The target is a MarR family transcriptional regulator from Fusobacterium, or possibly one domain of it. Its site spans several helices and the loops between them, mixing hydrophobic patches with polar and charged groups.

Target sequence: MKREKNEDIGFFVKKISNHIEREMYNQYKNYSLKDITLMNIMIINFLATVDKDKEVFQKDIEEEFYINKATASKMLSLMEEKSLIERVPLENDGRLKKIVVLEKGESLKIVGKEIINNLENKLKKDITQEELDIFKKVCRLLIKNMEK

Starting minibinder, 93 residues: GIRSLSREESENIVLNAEESGLFAAGSRSDDPDDEALLRDILAGKLVDLFDRAVELAGLSEEEAAASFEELLEVVREEDPEMAERVAEAMRAR

Computed backbone of the complex, before any changes:
């Protein structure tokens, strides 16, 4: 056989992404949540990491998760139907609506935090801080290259 | 009777596949009405999440087959065409 192990950047990223998705789903299952999906938890976790004095809009969801406008709008609508969030007009510009996490969504922040912390610890095992810093720098460059 | 995933577990699989599928389609296409792409992604997500649930529960092949029929029933109640697509995808594997 003449095949070499595939070491293309895209292959590595795809394989790592698949592993991450499966690991997060495995951990999510432990909470036995009803009507709450892993994607709901991921969005709540993002909202929980934003500075308290900053407002979050739909466009921030689009950019963070790299999804189109219609998808972001639909996901947010589903989360509103579940009483996890609400979208509230700004006092100074009623055309913009900020995303506010409701009490039910607040209770899920710890779930998201635990899942992400466990995942990050597993990914970082046996990797030095210097290696992680370099890797993250490269990741940011790869993303920038694809944005143009 | 033979052990299988509960109805509630099957419903959870469907819900997660629907929302993760919506998300995945929205990341792969700028066309918000790309129904064909969404349906292809959804079928794959249903099979993948089902396989994962079977693995996590440690089900035998016979138990997995019974569980798959329960999943198909849940899917069929909402979208008979999708249930058939999922069944075909599983058989092709």
């Amino acid at each position: 056989m003449k095949r070499e192990k595939n070491e293309d950047i895209g292959f590595f990223v795809k394989k790592i992404s698949n592993h991450i998705e499966r690991e997060m789903y495995n951990q999510y299952k432990n909470y036995s949540l009803k009507d709450i999906t892993l994607m709901n938890i991921m969005i709540i976790n993002f909202l929980a990491t934003v500075d308290k004095d900053k407002e979050v809009f739909q466009k921030d969801i689009e950019e963070e998760f790299y999804i189109n406008k219609a998808t972001a709008s639909k996901m947010l609508s589903l989360m509103e139907e579940k009483s996890l969030i609400e979208r509230v007009p700004l006092e100074n510009d009623g055309r913009l609506k900020k995303i506010v996490v409701l009490e039910k969504g607040e209770s899920l922040k710890i779930v998201g935090k635990e899942i992400i912390n466990n995942l990050e610890n597993k990914l970082k095992k046996d990797i030095t801080q210097e290696e992680l810093d370099i890797f993250k720098k490269v990741c940011r460059l790869l993303i920038k290259n694809m944005e143009k | 009777g033979i052990r299988s995933l509960s109805r509630e577990e099957s419903e959870n699989i469907v819900l997660n596949a629907e929302e993760s599928g919506l998300f995945a389609a929205g990341s792969r296409s700028d066309d918000p009405d790309d129904e064909a792409l969404l349906r292809d992604i959804l079928a794959g997500k249903l099979v993948d999440l089902f396989d994962r649930a079977v693995e996590l529960a440690g089900l035998s092949e016979e138990e997995a087959a019974a569980s798959f029929e329960e999943l198909l029933e849940v899917v069929r109640e909402e979208d008979p065409e999708m249930a058939e697509r999922v069944a075909e995808a599983m058989r092709a594997r």

The binder's first helix runs from target Y28, past T37 and N40, to the region around F65 and N68. Its second helix lies against target E21, R22, Y25 and N26. All structures and binding effects here are computed, and none has been tested by experiment. Each round mutates the incumbent, the best binder so far.

Round 1 makes L56H, and predicted binding is essentially unchanged. On the second helix, leucine rests against target N26, whereas histidine contacts target K29 and hydrogen-bonds to N30. The polar contact appears to be an even trade, and L56 stays.

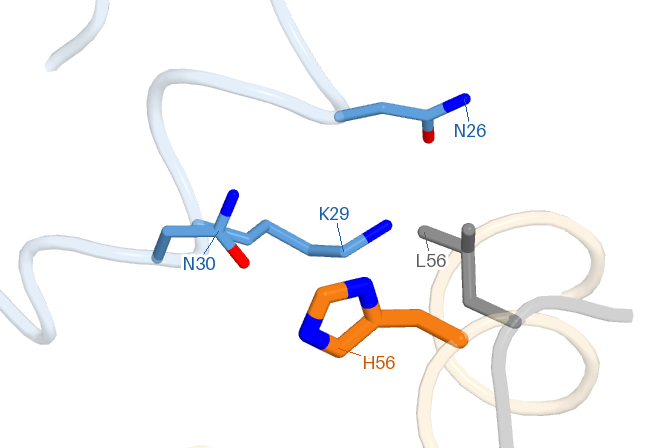
L56H beside target N26, K29 and N30, with the old side chain gray, the new one orange and target residues blue. In every panel, a dashed line is a polar contact in that particular model; some don't hold up in repeat predictions, and the text doesn't count them.

Round 2 combines L15F, L22Y, S27L and P32W, and is strongly disfavored by the calculation. In the incumbent, L15 meets target D35 and T37, L22 meets target K74 and M75, S27 grazes target Y66 and I67, and P32 touches target A70. The variant has no reliable pose. Every replacement is larger, so crowding is plausible, but no single mutation can be blamed.

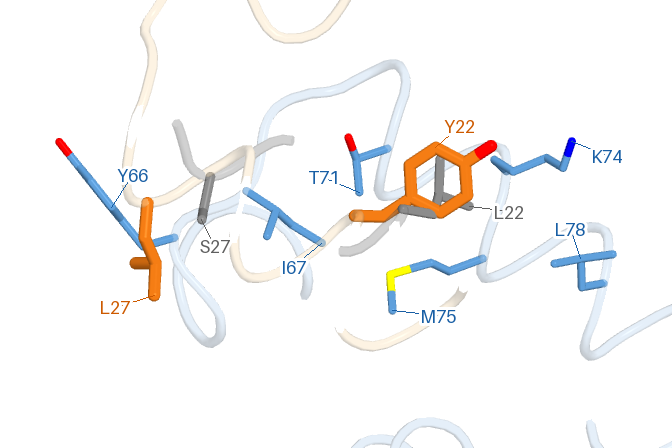
L22Y and S27L near target Y66, I67, K74 and M75.

Round 3, E19M with S29Y, comes out far behind in the prediction. Binder E19 hydrogen-bonds to target T37 and N40 and forms a salt bridge with K82, while the backbone of binder S29 bonds to target N68. Methionine cannot reproduce glutamate's polar interactions, which may be why no convincing complex emerges, though the tyrosine could also contribute.

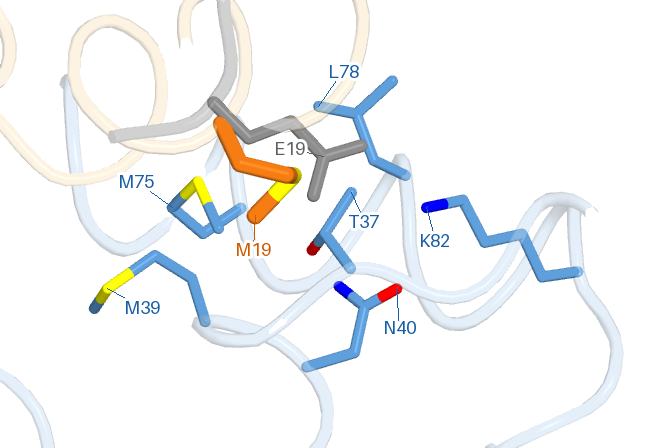
E19M laid onto the incumbent's pose, near target T37, N40 and K82.

Round 4 introduces S20A and P32G, a pair predicted to stabilize the complex. Binder position 20 only grazes target M39 either way, and the loop glycine gives up proline's packing against target A70. Meanwhile, binder F23 gains contact with target I43. Alanine's helical preference or a freer loop may help seat the first helix. Both mutations carry forward.

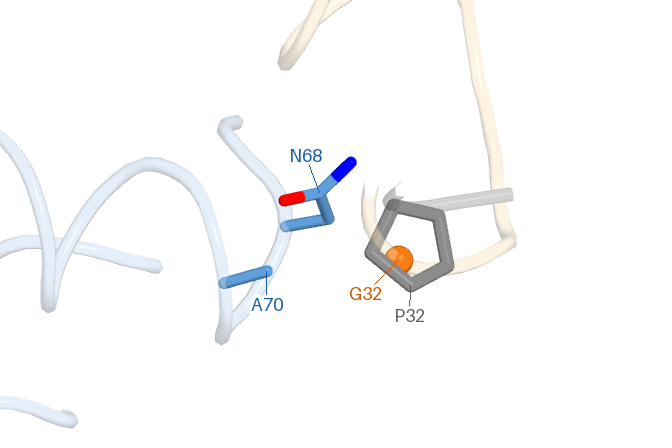
P32G beside target N68 and A70.

Round 5 tries L22A, F23I, D31E and R52G, giving a much poorer predicted binder. The incumbent's F23 sits among target M39, I43, F65, I67 and M75, a hydrophobic pocket well suited to an aromatic ring. Binder L22 covers target T71 and K74, R52 lies on target Y25, and D31 is peripheral. The variant cannot be placed reliably, perhaps because both helices lose packing surface at once.

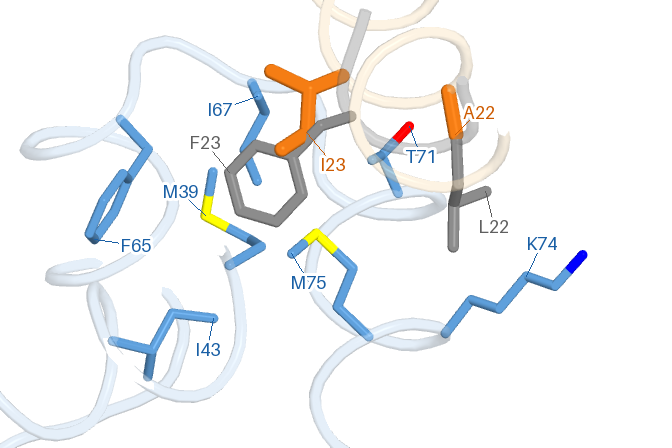
F23I and L22A among target M39, I43, F65, I67, K74 and M75.

In round 6, L15M and S29G are predicted to diminish binding. Methionine keeps leucine's contacts with target D35 and T37. The loop glycine loses the backbone hydrogen bond to target N68, although binder D30 supplies one instead. These near-equivalent contacts do not explain the decline, and the incumbent stands.

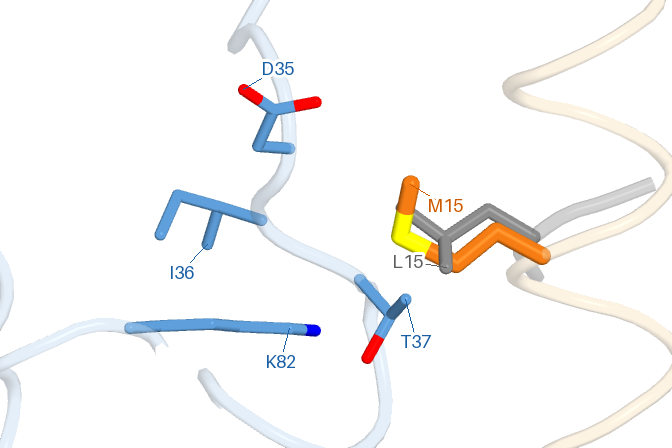
L15M beside target D35, I36, T37 and K82.

Round 7 brings L49I, R52W, G58D and F68L, and comes out ahead in the prediction. Where the incumbent's arginine rests only on target Y25, tryptophan spreads across target E21, R22 and Y25, and binder E55 gains a salt bridge to R22. Binder position 49 keeps its contact with Y25, binder N16 loses its own, and positions 58 and 68 make no lasting target contact. A broad, neutral ring plausibly suits the neighborhood of target R22 better than another positive charge, but its effect is not isolated. All four mutations are kept.

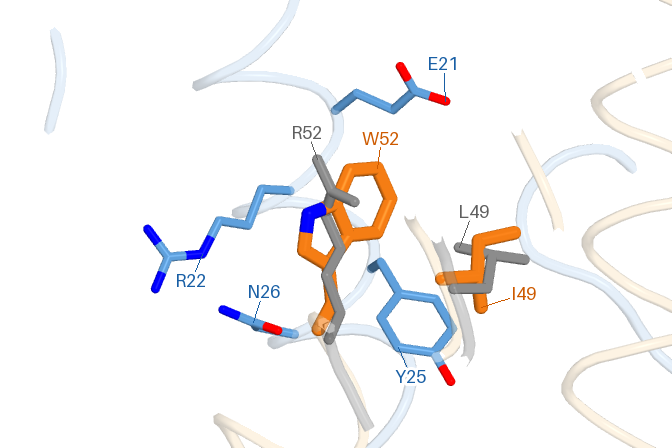
R52W and L49I against target E21, R22, Y25 and N26.

Round 8 makes N12S, L15S, N16V and E19D, which the calculation heavily disfavors. In the incumbent, N12 and N16 hydrogen-bond to target Y28, N16 also bonds to the backbone of target L38, and L15 and E19 both touch target T37. No dependable pose remains. Valine cannot make asparagine's side-chain hydrogen bonds, one possible cause among several simultaneous changes to this face.

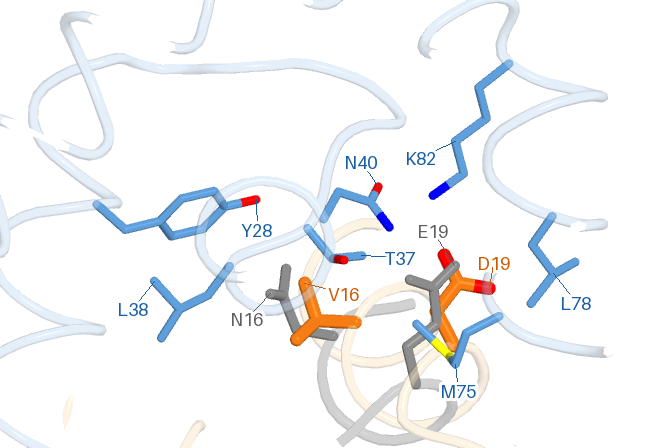
E19D and N16V laid onto the incumbent's pose, near target Y28, T37, L38 and N40.

Round 9 tests I41A alone and yields a better predicted binder. Neither side chain at this second-helix position makes sustained contact with the target, so the contacts offer no explanation. An indirect effect on the binder's own helix or packing is possible. A41 joins the incumbent.

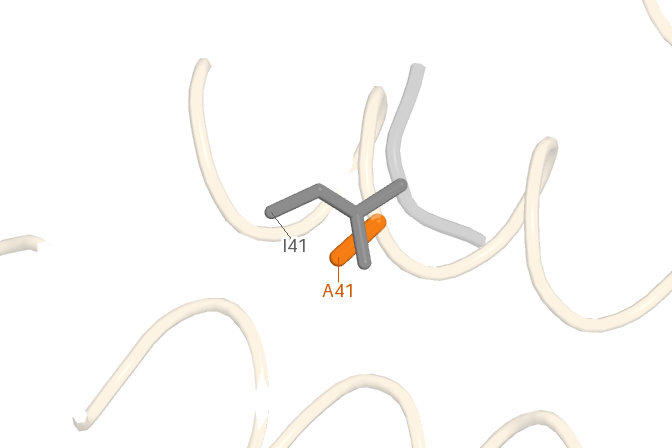
I41A, with no target residue close enough to draw.

With N16Y, E19R, F23N and W52F, round 10 is predicted to destabilize the complex severely. The incumbent's N16 bonds to target Y28 and L38, E19 pairs with target K82, F23 fills the hydrophobic pocket, and W52 covers target Y25 and its neighbors. Without a trustworthy pose, the causes are conjecture: added bulk at 16, reversed charge at 19, a polar amide at 23 or a smaller ring at 52.

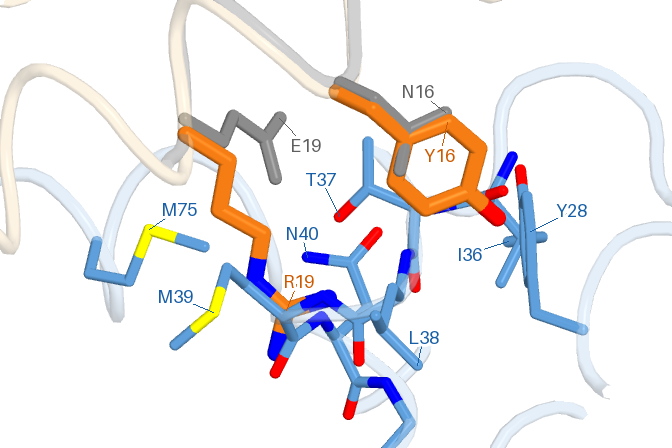
N16Y and E19R laid onto the incumbent's pose, near target Y28, T37, L38 and N40.

Round 11 pairs E19R with L22I and falls far behind in the prediction. Arginine replaces the acidic partner of target K82 with a longer, positive side chain, while isoleucine reshapes the residue lying against target K74. The binding geometry is left unresolved. Charge repulsion is a reasonable suspect, but the branched residue at 22 may share responsibility.

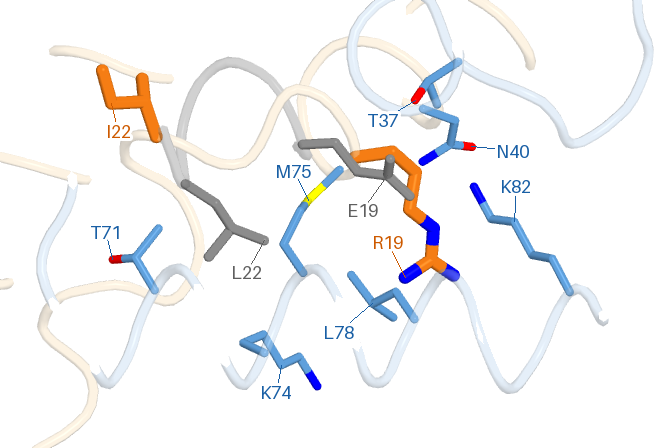
E19R and L22I laid onto the incumbent's pose, near target T37, N40, K74 and K82.

Round 12 applies E9Y, N12W, L22Q and S27W, which are predicted to diminish binding sharply. In the incumbent, E9 skims target K29, N12 hydrogen-bonds to target Y28 and K29, L22 contacts target K74, and S27 rests on target Y66. The variant finds no credible placement. The large aromatics may not fit, and glutamine may cost hydrophobic packing.

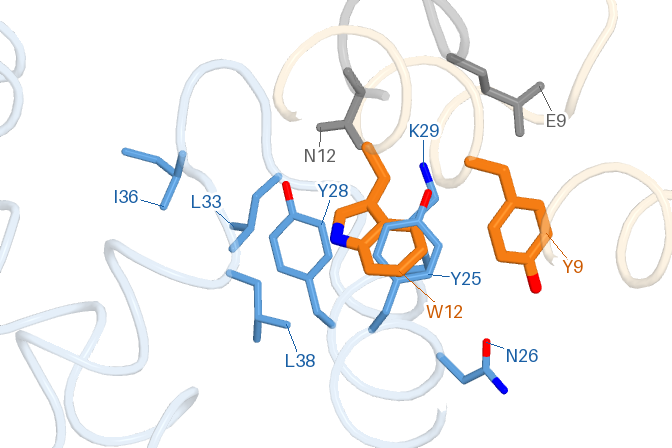
N12W and E9Y laid onto the incumbent's pose, near target Y25, Y28, K29 and L33.

Round 13, N16D with I49S, produces a far poorer predicted binder. The incumbent's N16 bonds to target Y28 and the L38 backbone, and its I49 lies against target Y25. Aspartate keeps asparagine's shape but adds charge and removes a hydrogen-bond donor, while serine offers little nonpolar surface. Either could account for the lack of a well-defined complex.

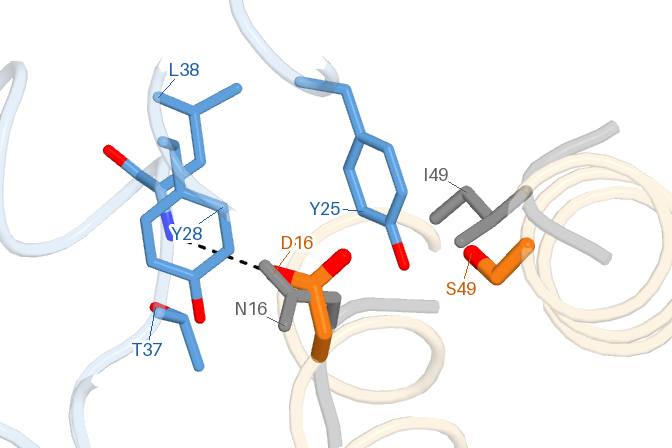
N16D and I49S near target Y25, Y28, T37 and L38.

Round 14 isolates E19D, which comes out about level in the prediction. Aspartate retains the hydrogen bonds to target T37 and N40, trades contact with L78 for M39, and loses the salt bridge to K82. That bridge therefore seems dispensable when the hydrogen bonds survive, and E19D alone is unlikely to explain round 8. The incumbent keeps E19.

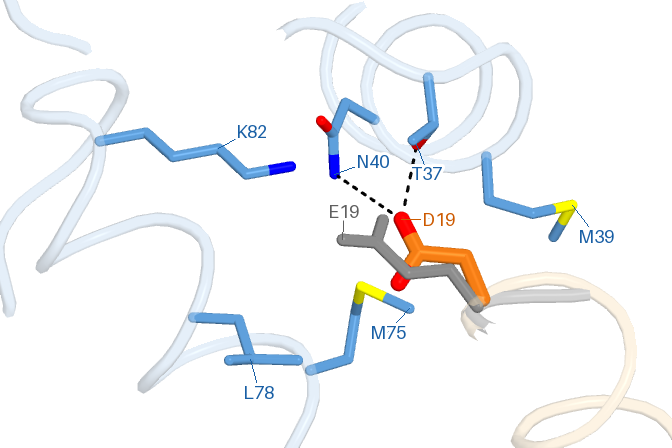
E19D among target T37, M39, N40, M75, L78 and K82.

Round 15 makes L15N, and the calculation has no clear preference. Asparagine gives up leucine's packing on target D35 and T37, only brushing the latter. Elsewhere, binder E8 reaches target K34 and binder N12 bonds to the backbone of target L33, which may compensate. L15 remains.

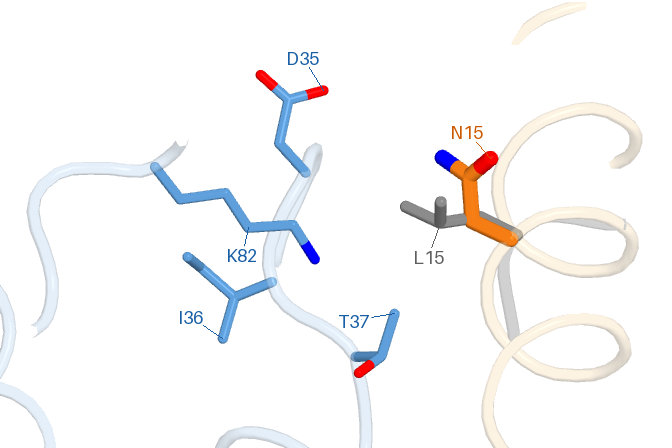
L15N beside target D35, I36, T37 and K82.

Round 16 combines D40E and I49L, leaving predicted binding about the same. Binder position 40 has no persistent target contact, and leucine meets target Y25 as isoleucine does. Binder N16 regains contact with Y25, while binder N12 loses its bond to target K29. Neither mutation is adopted, and the tie suggests that L49I was not the main source of the gain in round 7.

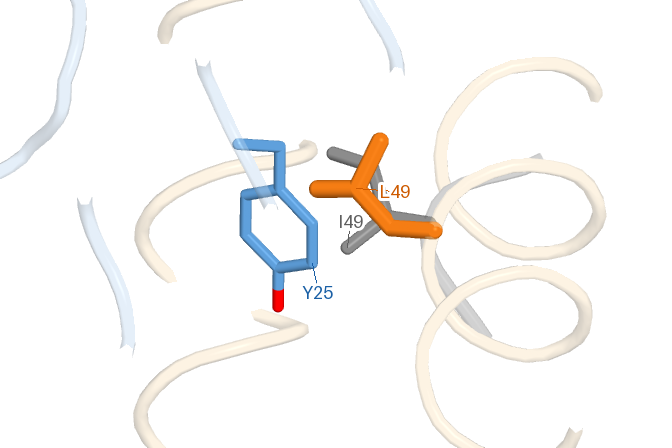
I49L against target Y25.

The best design is the incumbent from round 9, carrying S20A, P32G, I41A, L49I, R52W, G58D and F68L. It is a far better predicted binder than the starting design, and its interface is modeled with confidence.

Final sequence: GIRSLSREESENIVLNAEEAGLFAAGSRSDDGDDEALLRDALAGKLVDIFDWAVELADLSEEEAAASLEELLEVVREEDPEMAERVAEAMRAR

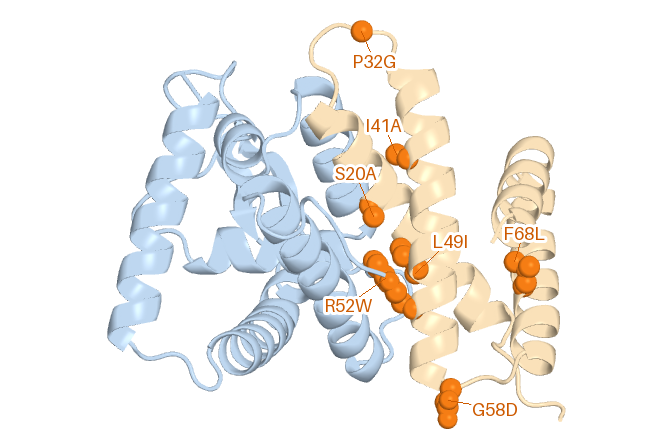
The whole final complex, with the target pale blue, the binder pale orange and side chains that differ from the start as orange spheres.

The predictions favor a first helix that matches both the polar and the hydrophobic parts of this target. It offers neutral amides at 12 and 16 to target Y28, with 16 also reaching the L38 backbone, and a carboxylate of either length at 19 to target T37 and N40. It places leucine at 22 against target K74 and phenylalanine at 23 in the pocket of target M39, I43, F65, I67 and M75. The backbone at binder G26 and S29 then bonds to target N68. Support for most of these preferences comes from modeled contacts and combined mutations, so their individual weights are uncertain.

On the second helix, the favored arrangement has leucine or isoleucine at 49 and tryptophan at 52 over target Y25, with binder K45 and E55 pairing with target E21 and R22, respectively. Small residues with little or no target contact are also favored: alanine at 41, and alanine at 20 together with glycine at 32. Asparagine at 15 and histidine at 56 are tolerated. The predictions argue against combinations that remove the acid at 19, replace N16, L22 or F23, or load the first helix with bulky aromatics.